# Mutating a nanobody against S-adenosylmethionine decarboxylase

Target, S-adenosylmethionine decarboxylase from Actinomycetota: MRDLAPEIHRQRLVIEGVPEAPITDTQIRDYLAKLSEVLDMTALVDPVTNLSSRFGWAGWIHWETSGAHFYAWERPRLFFSVDIYTCKPFSAADAVAFTREFFGADPVEYGEF

Starting nanobody, numbered sequentially along the chain: EVQLVESGGGLVQTGGSLRLSCTASGSISSFDFMGWYRQVPGTQYELVAGINSDGRTLYEDSVKGRFTISRDNAKNTLYLQMNSLKPEDTGMYYCAGQGPGARRPSWGQGTQVTVSS

The two are predicted to dock like this:
Amino acid sequence: MRDLAPEIHRQRLVIEGVPEAPITDTQIRDYLAKLSEVLDMTALVDPVTNLSSRFGWAGWIHWETSGAHFYAWERPRLFFSVDIYTCKPFSAADAVAFTREFFGADPVEYGEF
Amino acid sequence: EVQLVESGGGLVQTGGSLRLSCTASGSISSFDFMGWYRQVPGTQYELVAGINSDGRTLYEDSVKGRFTISRDNAKNTLYLQMNSLKPEDTGMYYCAGQGPGARRPSWGQGTQVTVSS
């Protein structure tokens, strides 16, 4: 992929895992707020959550430097995925460790892009 | 801390039925979610059936239509009615409950279900 703007930092991290129980909207809001603190991001909105009766809860937060999208599946299986995209450097290791501990998730997989 | 104890497991032939019970030492109405999980040795736990505090249920696709989760708050008991059992249903079955703000569920000790062909 050609880098169209080498002077603009772009960092992407996807974290996925299997939680022990269905993830609630309250947990997503608390997670996104605390993730902002862990990564030293300035939140521009309170976390937003919505329920799909087909799949489960979703949540989103907008940071000054981009944001995070969180999806929790109850069906077809317990699963979560969070996409973090920023123009500010952050520790992927801190994000992964925090996410694993917060949800008590096992296994946890992640990838940077 | 609420303790959970499972019972009703056993050996059953293909096509048979079992009813699992999970009795709590305290009120189950305090849980946001209760569920039955199973584990085949060497595998991850999987949620088989669950019930939220608002009564909404969820089932693994492979058990939908055969298993029914229910609860009796007065008896502090969660049930799993298992019909049309298959050898693939063999495993250790665990009851679990998650309270408001809890980071992790409380787990029972498990009850073995073995389905012979």

All structures and binding effects described here are predicted by computation, and none has been measured.

## Round 1: R56G

Q: What happens when R56G removes the side chain of Arg56 in the binder's CDR2 loop?

A: The variant ranks lower than the starting design, which remains the baseline. Glycine gives up a positive charge and loosens the backbone, but neither design can be placed reliably on the target, so no contact explains the drop.

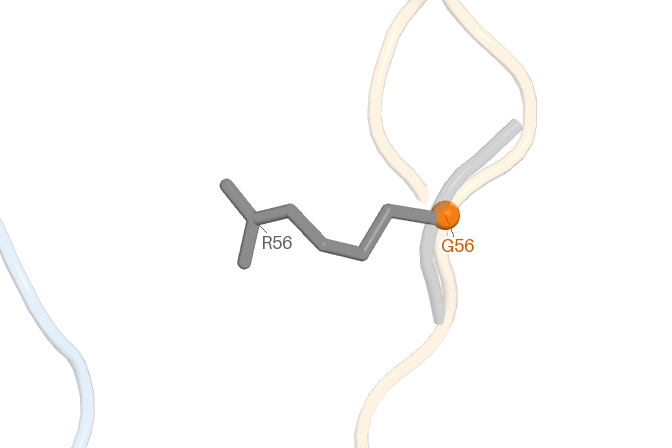
R56G, with the old binder laid onto the new pose, the old side chain gray and the new one orange; target residues, blue in close-ups, are too distant to be drawn. Here and below, any dashes link polar atoms that lie close in one sampled model; only those that persist from model to model count as bonds in the text.

## Round 2: R56I and A102N

Q: How does the binder fare with R56I in CDR2 and A102N in CDR3?

A: Predicted binding is reduced, and both mutations are dropped. One exchanges charge for a branched hydrocarbon, while the other adds a polar amide. The pose is still uncertain, and their effects cannot be separated.

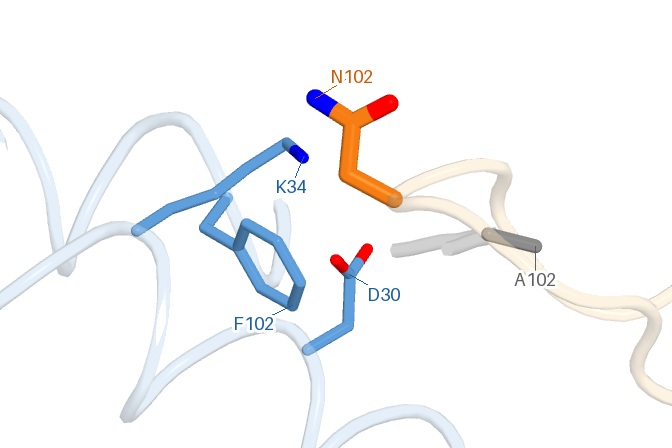
A102N with target Asp30, Lys34 and Phe102, the old binder laid onto the new pose.

## Round 3: F33R

Q: What does F33R do by replacing an aromatic ring in the binder's CDR1 with a charged side chain?

A: It gives a poorer predicted binder, so Phe33 stays. Arginine is harder to bury than phenylalanine, but without a dependable pose the cause remains open.

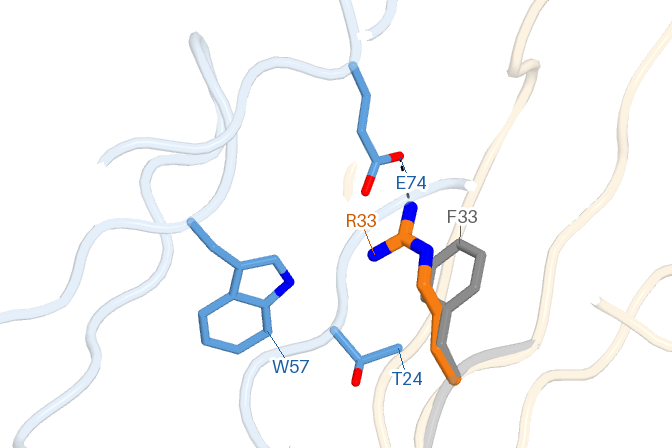
F33R with target Thr24, Trp57 and Glu74, the old binder overlaid on the new pose.

## Round 4: R56H

Q: How does histidine compare with arginine in the binder mutation R56H?

A: It ranks lower and is set aside. Histidine is shorter and mostly uncharged at neutral pH, though no trustworthy contacts show whether either difference matters here.

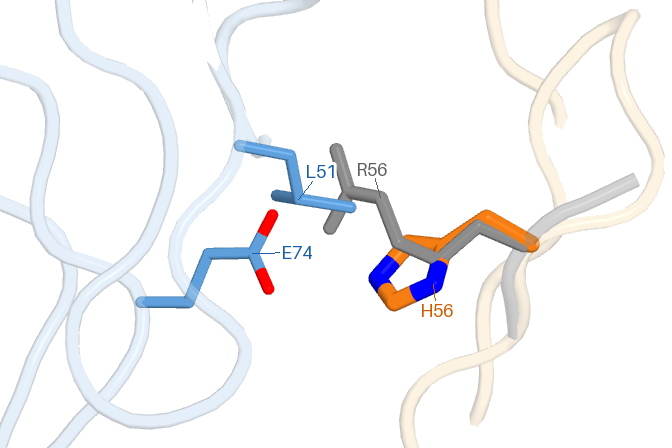
R56H with target Leu51 and Glu74, the old binder superimposed on the new pose.

## Round 5: F33L and R104G

Q: What follows from pairing F33L in the binder's CDR1 with R104G in CDR3?

A: Predicted binding is reduced, and the baseline stands. Leucine keeps position 33 hydrophobic without a ring, and glycine strips position 104 of its side chain. The binder's placement stays unresolved, and neither mutation can be singled out.

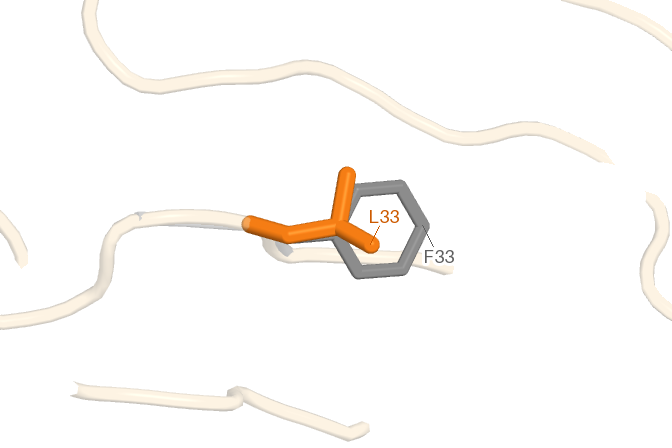
F33L, with the old binder laid onto the new pose and no target residue near enough to draw.

## Round 6: R56K

Q: What is the effect of R56K, which exchanges one positive binder residue for another?

A: The variant is a poorer predicted binder, so Arg56 is retained. Charge alone may be insufficient here, since lysine lacks arginine's broad, hydrogen-bonding guanidinium group. The pose is too uncertain to confirm that inference.

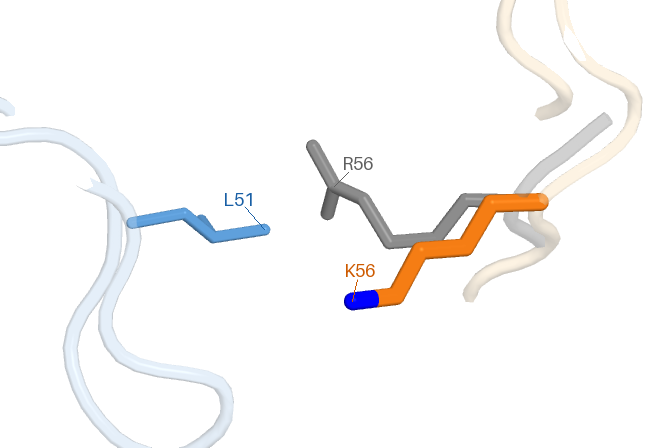
R56K with target Leu51, the old binder overlaid on the new pose.

## Round 7: R56H and R103K

Q: How does the binder respond when R56H is combined with R103K in CDR3?

A: It ranks lower, and the pair is discarded. No reliable pose emerges. Because R56H also ranks lower by itself, the result says little about lysine at position 103.

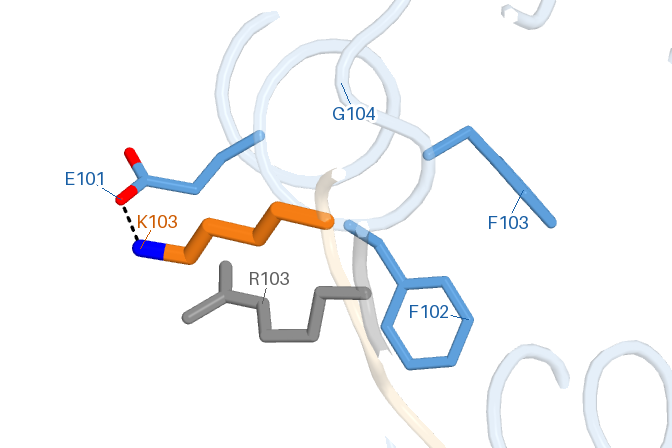
R103K with target Glu101, Phe102, Phe103 and Gly104.

## Round 8: F33L and R104K

Q: What if F33L comes with R104K, preserving the positive charge in the binder's CDR3?

A: Predicted binding is reduced, leaving the starting design as the baseline. With no settled placement and two simultaneous mutations, the loss cannot be traced to either one.

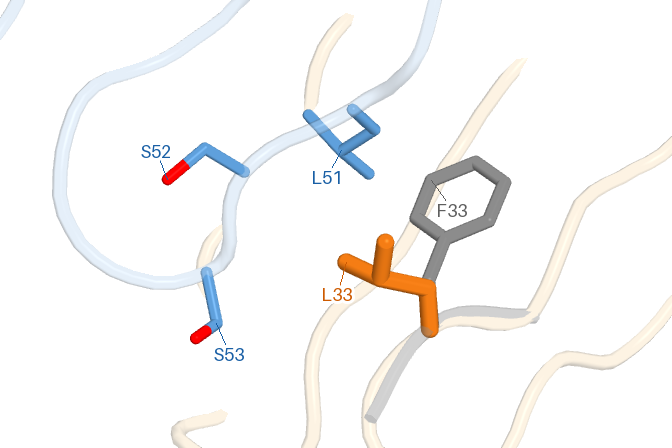
F33L with target Leu51, Ser52 and Ser53, the old binder laid onto the new pose.

## Round 9: N52F

Q: What happens when N52F puts an aromatic ring in place of a small amide in the binder's CDR2?

A: The design ranks far higher and becomes the new baseline. With Asn52 the binder has no well-defined position on the target. With Phe52 it has one, and the new ring rests against Pro22 in a target loop.

Proline offers a nonpolar ring that pairs well with aromatic side chains, so this contact plausibly anchors the binder. As the only mutation in this round, N52F earns the credit.

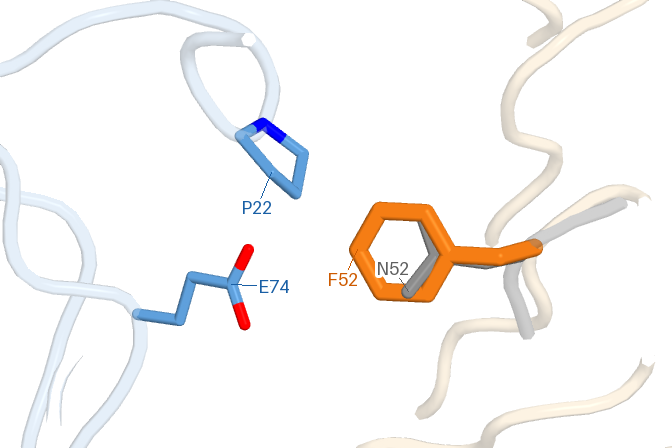
N52F with target Pro22 and Glu74.

## Round 10: R104F

Q: With Phe52 in place, what does R104F do in the binder's CDR3?

A: The modelled interface deteriorates, and Arg104 stays. The binder's arginine lies against target Gly104. Phenylalanine keeps that contact and also meets target Glu20, but a nonpolar ring is probably a poor neighbor for a carboxylate. Touching more of the target need not help when the chemistry is mismatched.

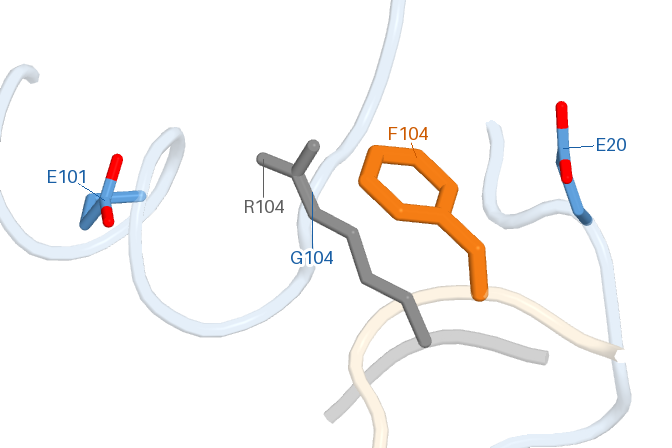
R104F with target Glu20, Glu101 and Gly104.

## Round 11: F33L

Q: How does the binder's CDR1 mutation F33L perform alone on this baseline?

A: Predicted binding is greatly reduced, so the mutation is rejected. Binder Phe33 sits against target Ala21 and Pro22, sharing the proline with binder Phe52. With leucine, the binder no longer has a reliable pose. Leucine may fit this patch poorly despite being hydrophobic.

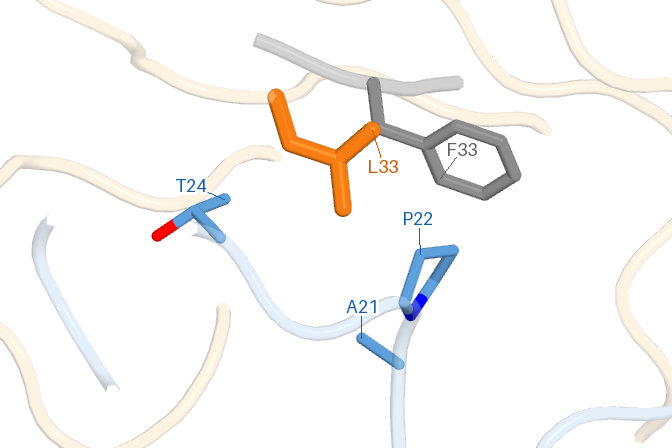
F33L with target Ala21, Pro22 and Thr24.

## Round 12: F33V

Q: What about F33V, which puts valine at the same binder position?

A: Predicted binding is essentially unchanged, and the baseline keeps Phe33. Val33 stays in contact with target Pro22 but loses Ala21. Elsewhere, binder Leu47, Phe52 and Arg56 gain contacts with target Pro22, Thr24 and Leu51, respectively, while binder Arg104 parts from target Gly104.

An aromatic ring is therefore not essential at position 33. Compact valine may allow a compensating shift that leucine does not, which would make shape more important than size.

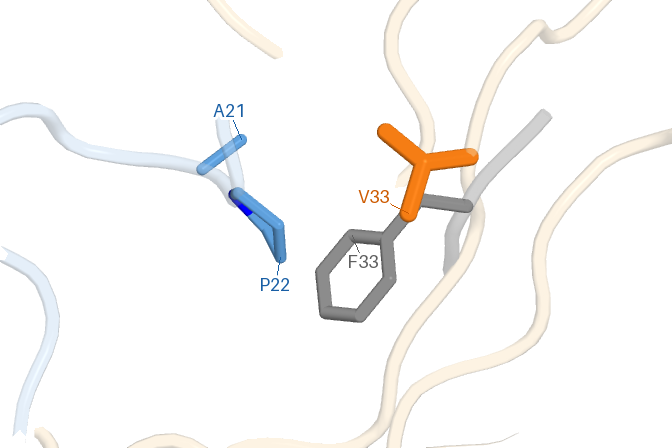
F33V with target Ala21 and Pro22.

## Round 13: R103N and R104D

Q: What results when R103N and R104D replace neighboring arginines in the binder's CDR3?

A: The variant ranks lower and is not kept. Binder Arg103 forms a salt bridge with target Glu101 and leans on Phe102, whereas Asn103 hydrogen-bonds to the backbone of those residues. Binder Asp104 loses the contact with target Gly104 and finds no lasting partner.

Turning this positive segment negative near target Glu20 and Glu101 may cause repulsion, although the round isolates neither mutation.

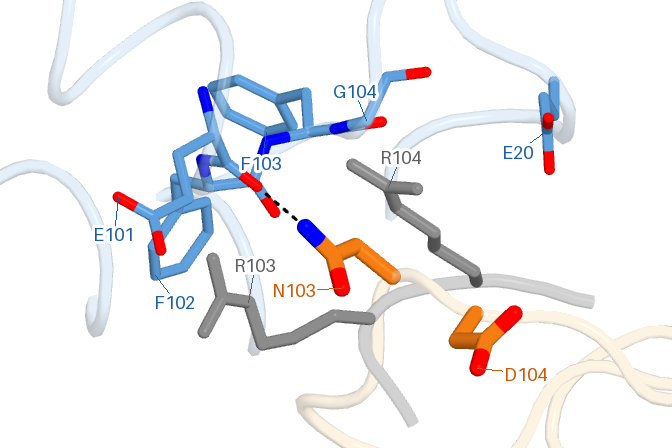
R103N and R104D with target Glu20, Glu101, Phe102, Phe103 and Gly104.

## Round 14: R56H

Q: What does R56H do now that the binder carries Phe52?

A: It makes a far poorer predicted binder, and Arg56 remains. In the baseline, that arginine forms a salt bridge with Glu74 in a target loop. With histidine, the whole placement becomes uncertain. Arginine's combination of reach, charge and hydrogen-bonding geometry probably matters, which would also fit the earlier results with glycine, isoleucine and lysine.

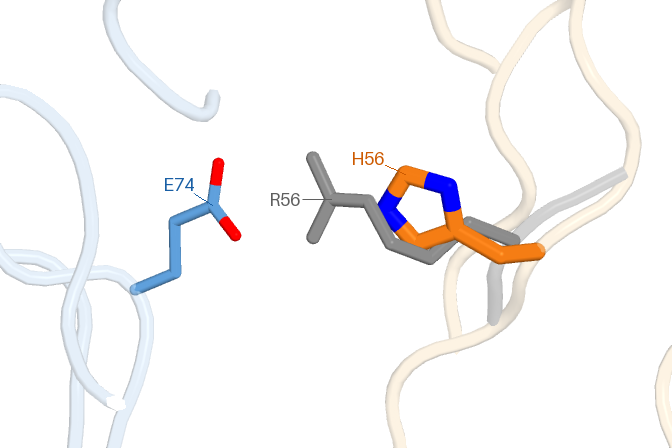
R56H with target Glu74, the variant laid onto the earlier design's pose.

## Round 15: R104W

Q: How does R104W, which brings tryptophan into the binder's CDR3, affect the design?

A: The modelled interface deteriorates sharply, and the baseline is retained. Binder Arg104 contacts target Gly104, while the tryptophan variant cannot be positioned with confidence. Together with R104F, this suggests that the site prefers a flexible, positive side chain to a rigid aromatic one.

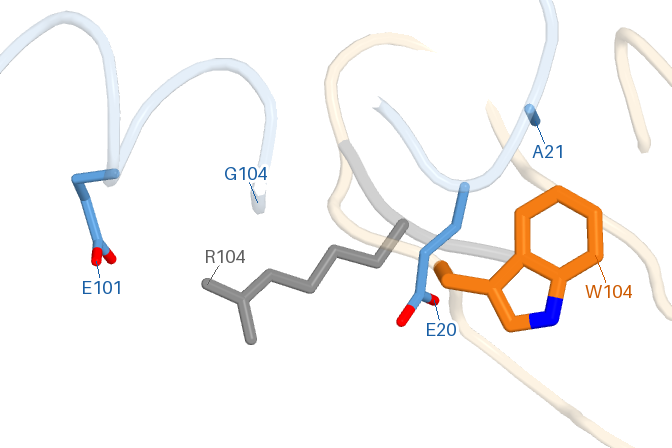
R104W with target Glu20, Ala21, Glu101 and Gly104.

## Round 16: T57I

Q: What comes of T57I, which makes a CDR2 residue of the binder more hydrophobic?

A: The design ranks about the same, and Thr57 is kept. Neither threonine nor isoleucine touches the target consistently, which probably explains the indifference, even right beside binder Arg56.

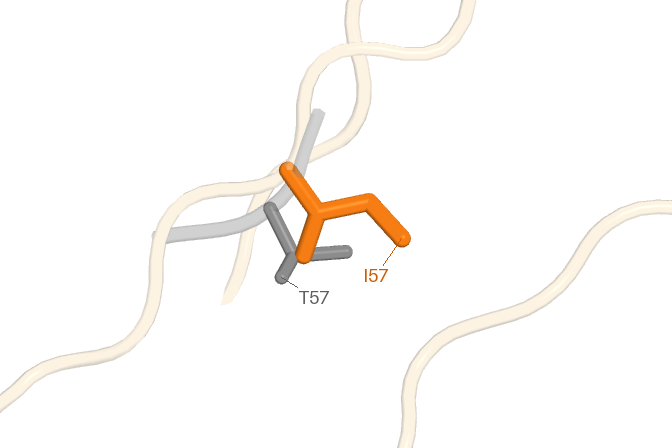
T57I, with no target residue close enough to be drawn.

## Round 17: Q98R and R104K

Q: What do Q98R and R104K do together in the binder's CDR3?

A: Predicted binding is improved, and both mutations enter the baseline. Binder Gln98 only grazes target Ala21 and Gln27, whereas the longer Arg98 hydrogen-bonds to the backbone of target Pro22. Binder Lys104 preserves the contact with target Gly104 and also lies against Glu20, forming a salt bridge with it.

Other binder residues join in: Leu47 meets target Pro22, Pro105 meets target Ala21, and Trp107 hydrogen-bonds to target Glu20. The pair appears to seat the binder more closely around this loop, supplying a donor for a backbone carbonyl and a positive partner for a carboxylate. Neither mutation can be credited alone.

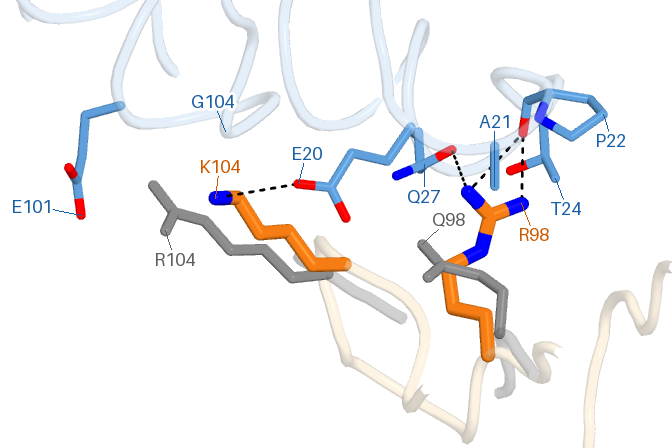
Q98R and R104K with target Glu20, Ala21, Pro22, Gln27 and Gly104 among the residues drawn.

## Round 18: R103S

Q: What happens when R103S shortens an arginine in the binder's CDR3 to serine?

A: The variant is a better predicted binder and becomes the baseline. Before the mutation, binder Arg103 has a salt bridge to target Glu101 and touches target Gly104. Ser103 gives these up and settles against target Phe103. In CDR2, binder Phe52 gains contact with target Thr24, and binder Arg56 with target Leu51.

An exposed salt bridge can be worth little, and a smaller residue may let the binder fit better overall. The earlier Asn103 does not contradict this, because it comes paired with Asp104.

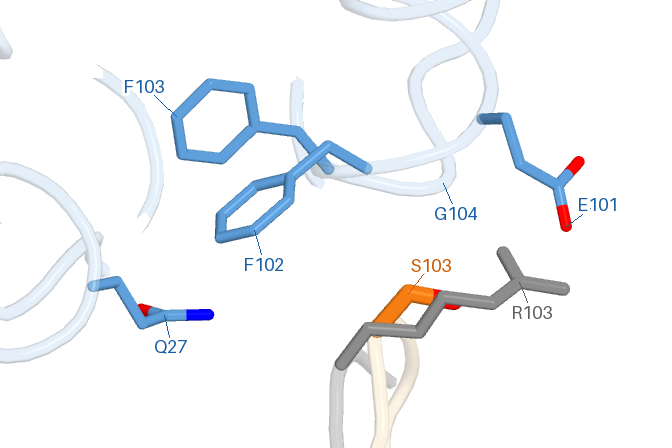
R103S with target Gln27, Glu101, Phe102, Phe103 and Gly104.

## The best design: N52F, Q98R, R103S and R104K

The design from round 18 is the best overall. It ranks far higher than the starting nanobody, and its interface is predicted with confidence.

Final sequence: EVQLVESGGGLVQTGGSLRLSCTASGSISSFDFMGWYRQVPGTQYELVAGIFSDGRTLYEDSVKGRFTISRDNAKNTLYLQMNSLKPEDTGMYYCAGRGPGASKPSWGQGTQVTVSS

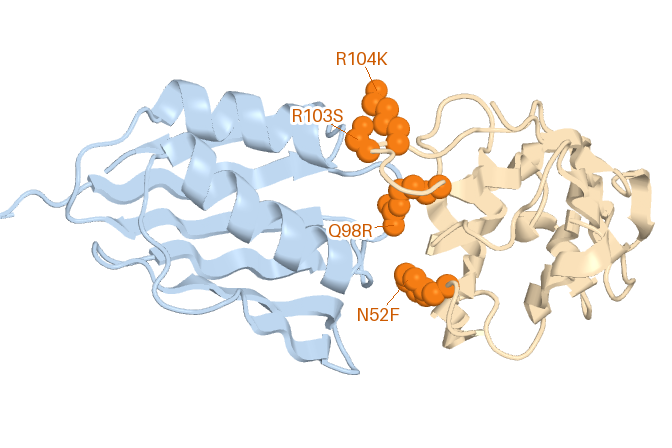
The whole final complex, with the target pale blue, the binder pale orange and the side chains that differ from the start as orange spheres.

## What this target wants from a binder

The predictions favor a nonpolar cluster around target Pro22, formed by binder Phe33, Leu47 and Phe52. The aromatic ring at position 52 brings the clearest gain from a single mutation. Position 33 accepts phenylalanine or valine.

Around that cluster, they favor positive side chains that reach the target's acidic loops: binder Arg56 for target Glu74, and binder Lys104 for target Glu20. Binder Arg98 hydrogen-bonds to the target's Pro22 backbone and Gln27 in the final model, though its benefit is seen only together with Lys104. At binder position 103, a small serine is preferred to arginine, even at the cost of a salt bridge.

Unmutated residues complete the modelled interface. In the binder's framework, Tyr37 hydrogen-bonds to the backbone of target Glu20, and Trp107 also bonds to that residue. Binder Pro105 rests against target Glu20 and Ala21, binder Leu58 lies along target Glu74 and Arg75, and the backbone of binder Tyr59 hydrogen-bonds to that arginine.

The predictions argue against replacing binder Arg56, even with lysine, against leucine or arginine at position 33, and against aromatic residues at position 104. A negative charge at 104 also looks unfavorable, although that evidence comes from a paired mutation.